The starting design is a nanobody against a PRC-barrel domain-containing protein from a Candidatus Heimdallarchaeota archaeon. Every structure and outcome here is computed, and no binding has been measured.

Target: MKQPQKVAYDMKGKKIGKVVEEKESSKKIVVAQRSLLGTTIFVTFTQEDVLKQEGKNLWLNIGKTEFNLFVKRKRAEIKQKVKTAKFAEASGYTKAVSYAFTWGKI

Starting nanobody: QVQLVESGGGLVQAGDSLRVSCAGSGFTFSLMAVGWFRQAPGKEREFVASIRFSGREDYADSVRGRFTISRDNAESMMYLQMNSLKPEDTAVYYCAAAESLSSYRLRADDADYWGQGTQVTVSS

Residues are numbered sequentially along each chain, not by an antibody scheme. The binder's CDR3 runs along the target strand bearing T44, sets L101 among hydrophobic side chains, and makes polar contacts with target K28, E48, D49 and N61. Binder L31 in CDR1 and F53 in CDR2 rest on the target helix around F70. Each mutant is built on and compared with the reference, the best design so far, which at first is the starting design.

## L31V

Binder L31 lies against target F70, R73, K74 and E77. There is reason to expect that L31V weakens binding. The mutant has no reliably modelled placement, so its contacts are unknown. Valine may be too short to reach across this helix face.

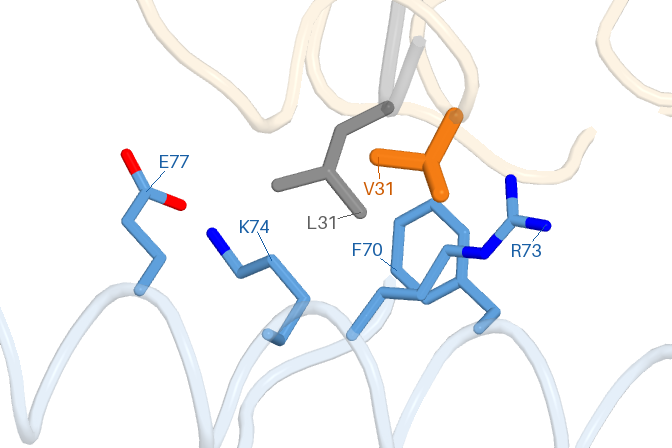
L31V beside target F70, R73, K74 and E77, with the old side chain gray, the new one orange and target residues blue. Throughout, dashed lines are the polar contacts of just the one model drawn; some don't hold up in repeat predictions, and the text doesn't count them.

## S102Q

Binder S102 in CDR3 hydrogen bonds to target T46 and D49. Should S102Q be adopted, the target is predicted to be held more weakly. Glutamine only grazes both partners, and the binder also loses the E99 salt bridge to target K74 and the S100 bond to the T44 backbone. The longer side chain probably fits poorly and shifts the loop.

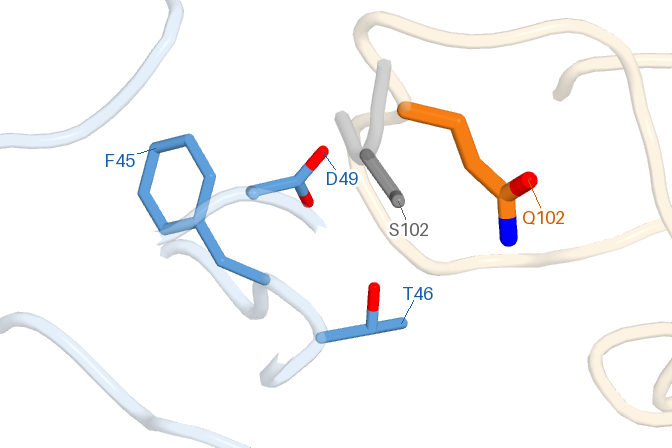
S102Q with target F45, T46 and D49.

## S54L and S103N

Binder S54 in CDR2 hardly reaches target E66, while S103 in CDR3 hydrogen bonds to D49 and N61. Bearing both substitutions, the binder is predicted to bind more strongly, and this mutant becomes the reference.

L54 settles against target E66 and L69, and binder R52 gains a salt bridge to E66. N103 keeps the backbone bond to D49 and still leans on N61, but gives up the serine's other hydrogen bonds. Extra nonpolar coverage of the helix is a plausible cause, though neither mutation is tested alone.

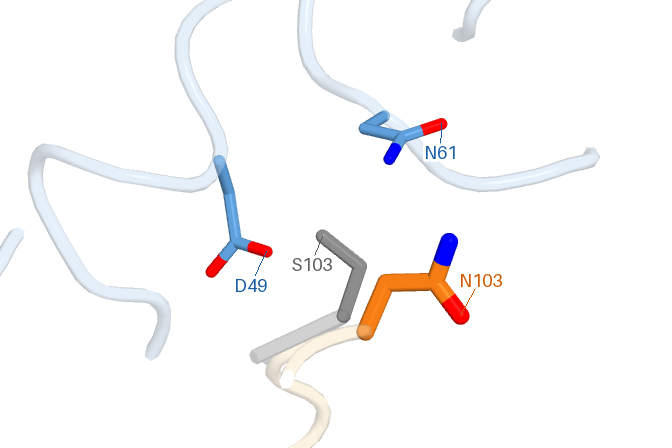
S103N with target D49 and N61.

## F53L

Binder F53 covers target E66, L69, F70 and R73. The computed verdict on F53L is a large loss. No dependable pose emerges. Leucine is hydrophobic too, which suggests that the breadth or flat shape of the ring matters on this helix.

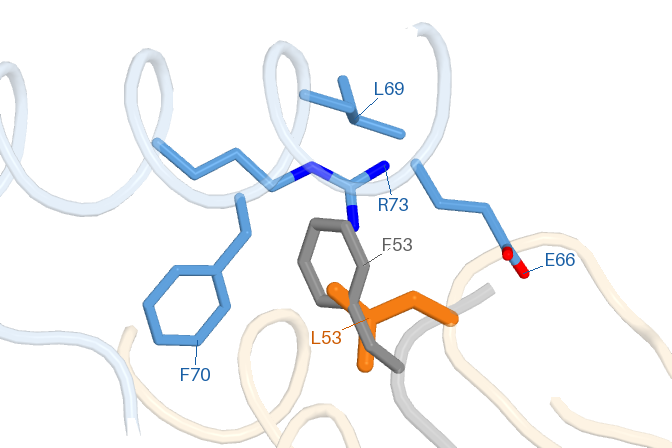
F53L with target E66, L69, F70 and R73.

## F27D and L101V

Binder F27 in CDR1 contacts target E77 and K81. Binder L101 sits among V43, F45, I62, E66, F67 and F70, and its backbone bonds to that of T44. There is reason to expect that F27D with L101V makes binding much weaker.

V101 keeps the backbone bond but no longer reaches E66 or F67, and D27 scarcely meets E77. An underfilled pocket and an acid placed near a glutamate could each contribute.

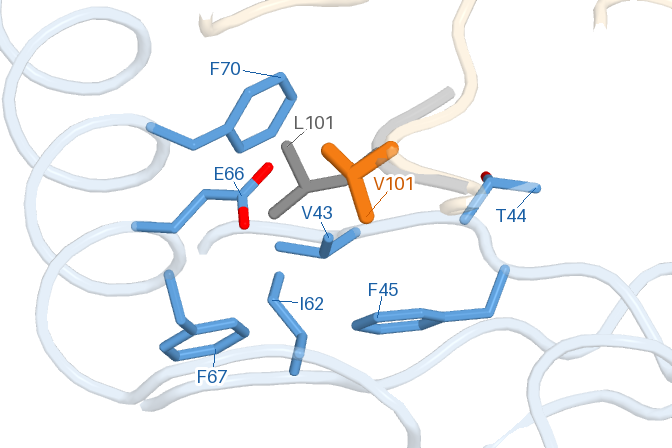
L101V with target V43, F45, I62, E66, F67 and F70.

## L101Q

Binder L101 occupies the pocket lined by target V43, F45, I62, F67 and F70. Should L101Q be adopted, the modelled hold on the target will be far weaker. The complex cannot be placed with confidence. A polar amide is probably costly to bury among these nonpolar side chains.

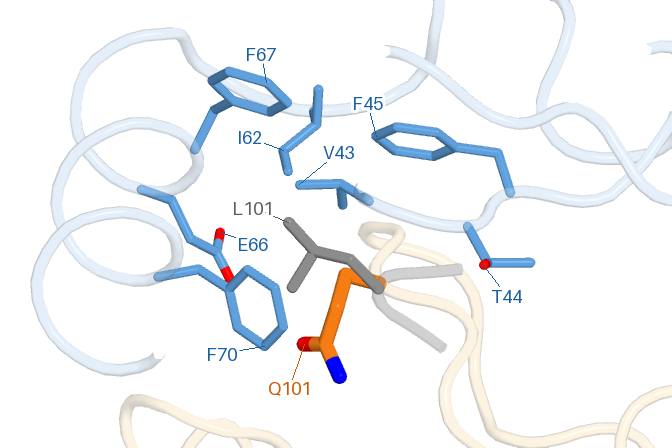
L101Q with target V43, F45, I62, F67 and F70.

## L101I and S102D

Binder L101 fills the same pocket, and its neighbor S102 hydrogen bonds to target D49. Bearing L101I and S102D, the binder is expected to bind far less strongly. The pose is too uncertain to read contacts from. Isoleucine branches closer to the backbone and may fit badly, while aspartate may be repelled by D49, but the two effects cannot be separated.

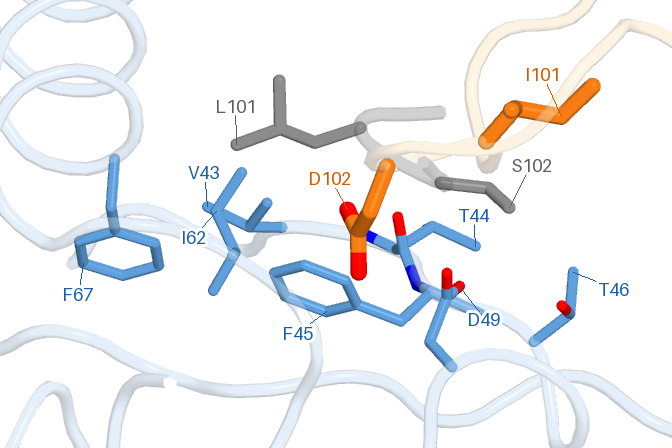
L101I and S102D laid onto the reference pose, with target V43, F45, T46, D49, I62 and F67.

## L101M

Binder L101 touches target V43, F45, I62, E66, F67 and F70. For L101M, the predicted verdict is a loss. Methionine reaches the same residues and keeps the T44 backbone bond, so those contacts do not explain the result. Its flexibility may carry a cost, as may binder E99 now lying near the like-charged target E77.

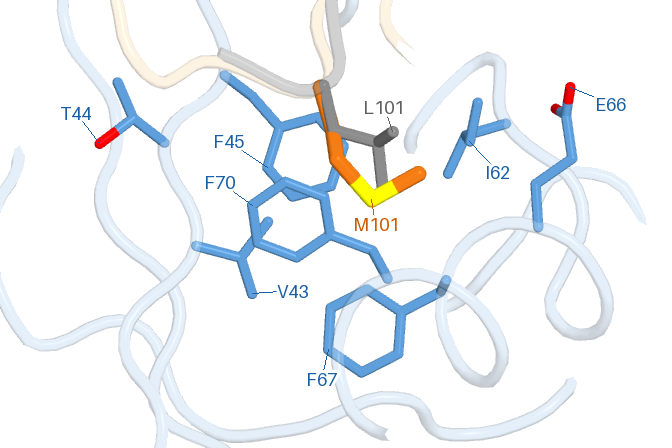
L101M with target V43, F45, I62, E66, F67 and F70.

## S100I

Binder S100 in CDR3 hydrogen bonds to the backbone of target T44. There is reason to expect that S100I strengthens binding, and it joins the reference.

Isoleucine trades that bond for packing against T44. The backbone of binder D110 bonds to target K28, while the R52 salt bridge to E66 goes. A branched nonpolar side chain may cover the strand better and favor an extended backbone alongside it.

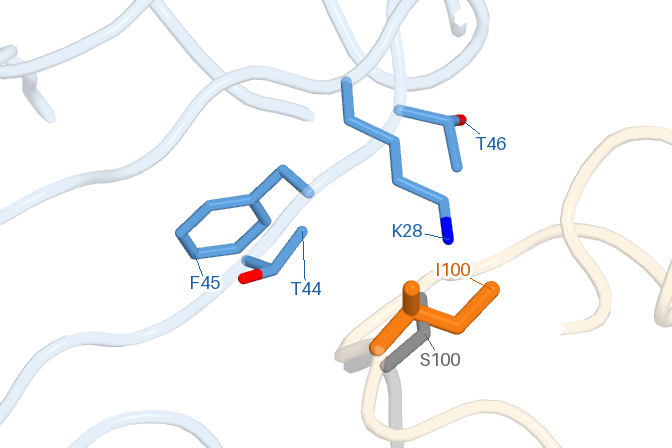
S100I with target K28, T44, F45 and T46.

## L54R and S102A

Binder L54 rests on target E66 and L69, and S102 bonds to D49. Should L54R and S102A be adopted, the target is predicted to be held far more weakly. Modelling yields no trustworthy arrangement. Alanine removes the hydroxyl that serves D49, and arginine replaces a nonpolar contact with a charge near target R73. Either could be responsible.

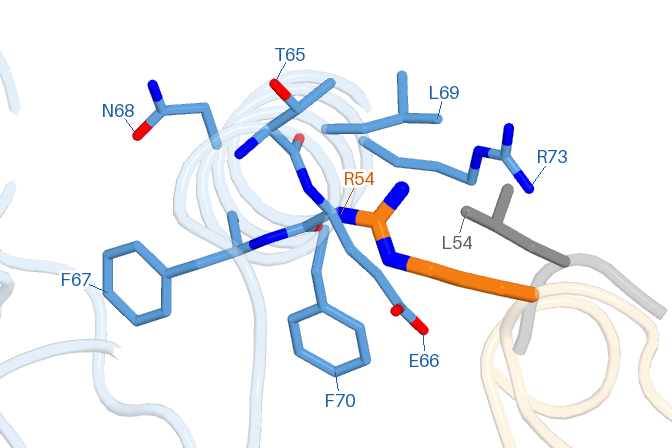
L54R laid onto the reference pose, with target E66, L69, F70 and R73.

## D110Y

Binder D110 in CDR3 bonds to target K28 through its backbone. Bearing D110Y, the binder is predicted to bind more strongly, so the mutation is carried into the reference.

Tyrosine keeps the backbone bond, lies against target T46 and E48, and hydrogen bonds to E48. The gain likely comes from this added surface, perhaps helped by removing a negative charge near E48.

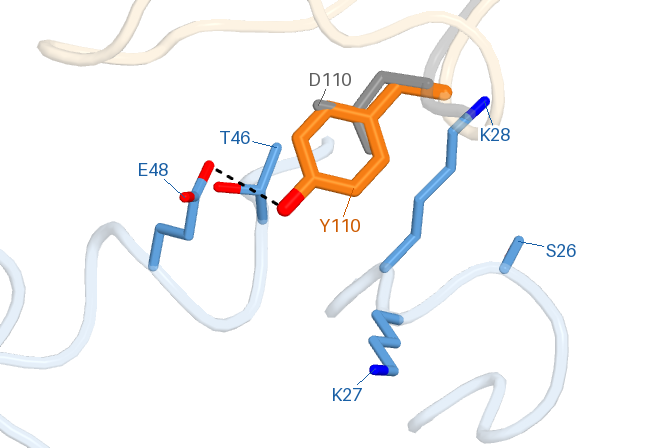
D110Y with target K28, T46 and E48.

## T28S and Y104K

In the reference, binder T28 in CDR1 just brushes target E77 and K81, and Y104 in CDR3 leans on E48 and D49. The computed verdict on T28S with Y104K is about neutral, and neither is kept. S28 hydrogen bonds to E77, while K104 makes little contact with either acid. The changes may offset each other, or both may matter little.

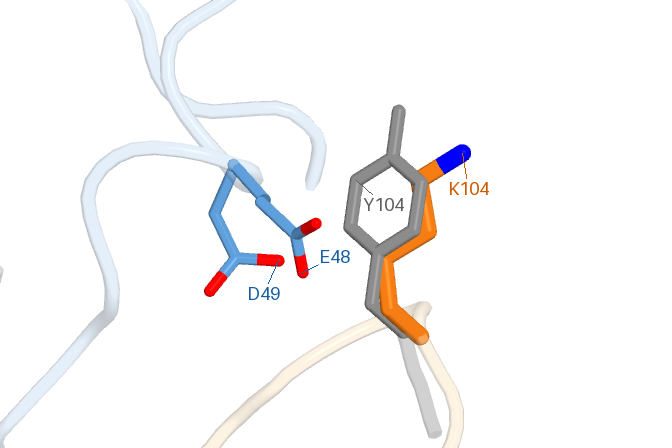
Y104K with target E48 and D49.

## S102R

Binder S102 hydrogen bonds to target D49. There is reason to expect that S102R makes binding much weaker. Arginine turns to target N61 and I62, bonding to the N61 backbone and forming a salt bridge with E66. The D49 bond is lost, as is the bond from binder Y110 to E48. As with glutamine, a long side chain seems to disturb the loop, and new contacts do not make up for it.

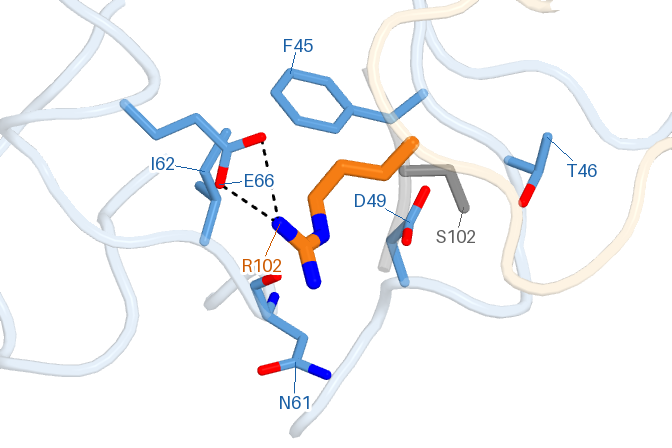
S102R with target D49, N61, I62 and E66.

## Y104K

Binder Y104 lies against target E48 and D49, and this time it changes alone. Should Y104K be adopted, the target is expected to be held about equally tightly, so the reference stands. Lysine again stays mostly clear of both acids. The ring's packing appears dispensable, and a nearby positive charge brings no evident gain.

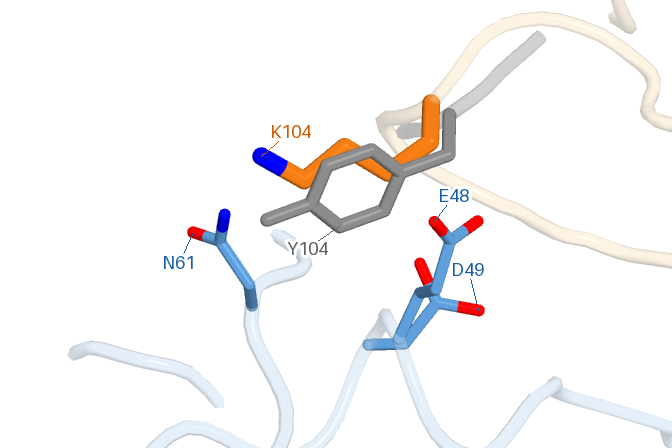
Y104K with target E48, D49 and N61.

## T28S and R52N

Binder T28 skims target E77 and K81, and R52 in CDR2 now has no persistent partner. Bearing T28S and R52N, the binder has roughly unchanged predicted affinity, and the pair is left out. S28 touches E77 and N52 stays off the target. A few contacts shift elsewhere, including loss of the salt bridge from binder R107 to E48. Both mutated positions seem peripheral.

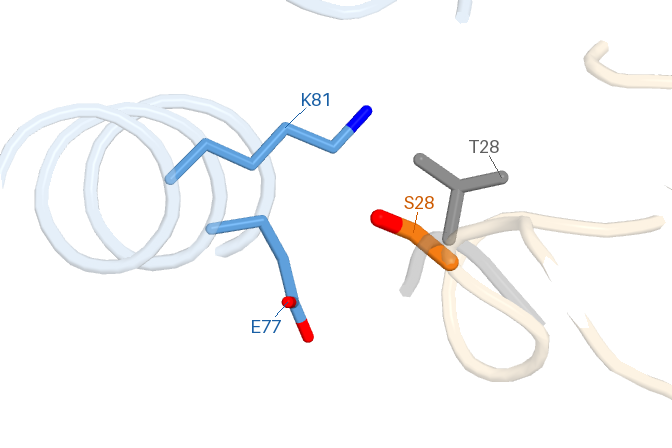
T28S with target E77 and K81.

## N103P and Y110V

Binder N103 bonds to target D49 through its own backbone, and also to the N61 backbone. Binder Y110 contacts K28, T46 and E48. The predicted verdict on N103P with Y110V is roughly neutral, leaving the reference as it is.

Proline rests on N61 without either hydrogen bond. Valine keeps the K28 bond and T46 packing but loses E48. Proline may compensate by stiffening the loop, or covering T46 may be what counts most at position 110.

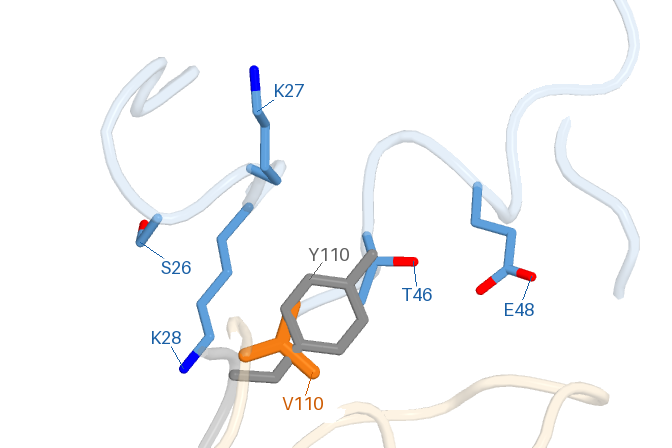
Y110V with target K28, T46 and E48.

## I100T and Y104R

Binder I100 lies on target T44, and Y104 on E48 and D49. There is reason to expect that I100T with Y104R weakens binding. T100 touches T44 and T46, R104 bonds to the E48 backbone, and binder Y110 loses its bond to E48. Since lysine is tolerated at 104 and isoleucine outdoes serine at 100, the more polar threonine is a suspect, though arginine cannot be excluded.

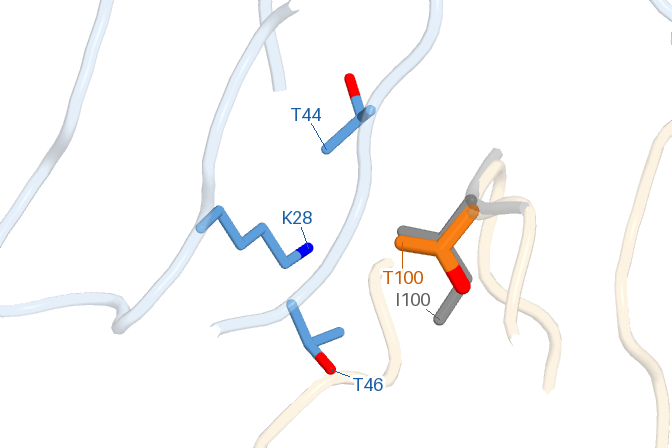
I100T with target K28, T44 and T46.

## R105P

Binder R105 in CDR3 has no lasting contact with the target. Should R105P be adopted, the modelled hold will be about the same, and it is not kept. Proline makes no steady contact either, although binder R107 loses its salt bridge to E48 and E99 gains contact with F70. The loop seems to accommodate a rigid residue here.

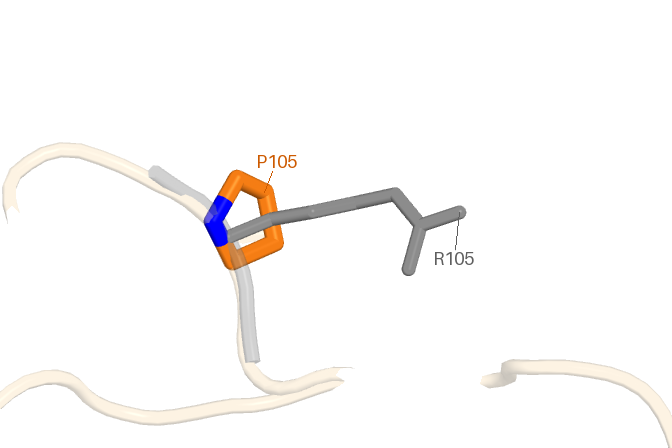
R105P, with no target residue close enough to draw.

## L101N

Binder L101 nestles among target V43, F45, I62, E66, F67 and F70. Bearing L101N, the binder is predicted to bind far less strongly. Asparagine retains the backbone bond to T44 but loses all the packing, which suggests that the bond cannot anchor the loop without a filled pocket.

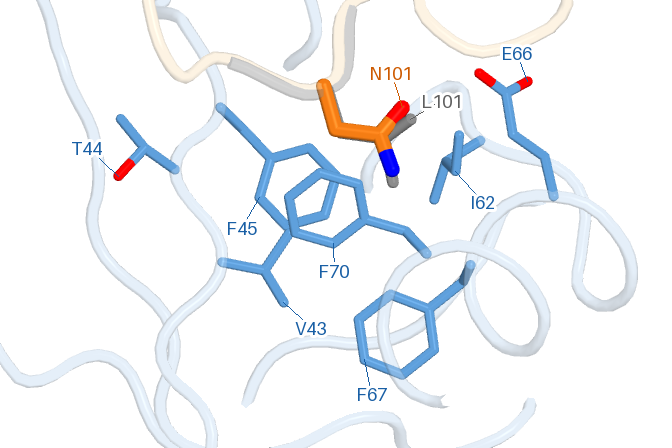
L101N with target V43, T44, F45, I62, F67 and F70.

## What the target wants

The best design carries S54L, S100I, S103N and D110Y. Its modelled interface is confident, and its predicted binding is far stronger than that of the start.

Final nanobody: QVQLVESGGGLVQAGDSLRVSCAGSGFTFSLMAVGWFRQAPGKEREFVASIRFLGREDYADSVRGRFTISRDNAESMMYLQMNSLKPEDTAVYYCAAAEILSNYRLRADYADYWGQGTQVTVSS

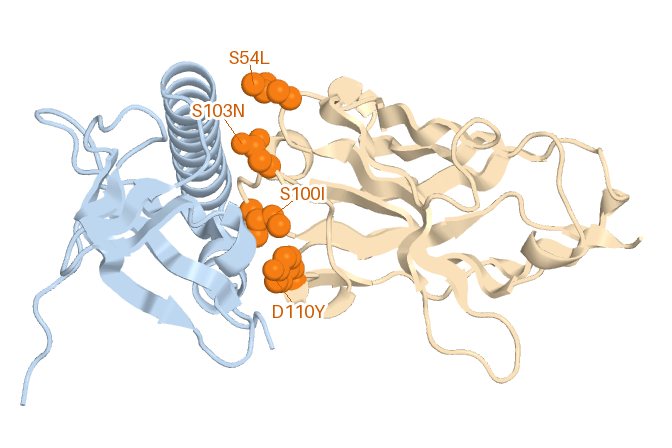
The final complex, with the target pale blue, the binder pale orange and the side chains that differ from the start as orange spheres.

The predictions favor leucine at binder position 101, filling the pocket of target V43, F45, I62, F67 and F70 while its backbone pairs with T44. Polar replacements fare far worse, and even methionine falls short. Next door, they favor a small serine at 102 bonded to target D49, and disfavor long side chains there.

On the target helix around F70, the models prefer leucine at binder 31 and phenylalanine at 53 to smaller hydrophobic residues, and leucine at 54 belongs to a favorable pair. Along the strand, they favor isoleucine at binder 100 over target T44, and tyrosine rather than aspartate at 110 over T46, where valine may also serve. Salt bridges from binder E99 to K74 and D112 to K28 are present in the final model but untested by mutation.

Binder positions 28, 52, 103, 104 and 105 appear more forgiving. Overall, the predictions favor adding nonpolar coverage around an intact pocket, and avoiding trades of a close-fitting side chain for a new charge or hydrogen bond.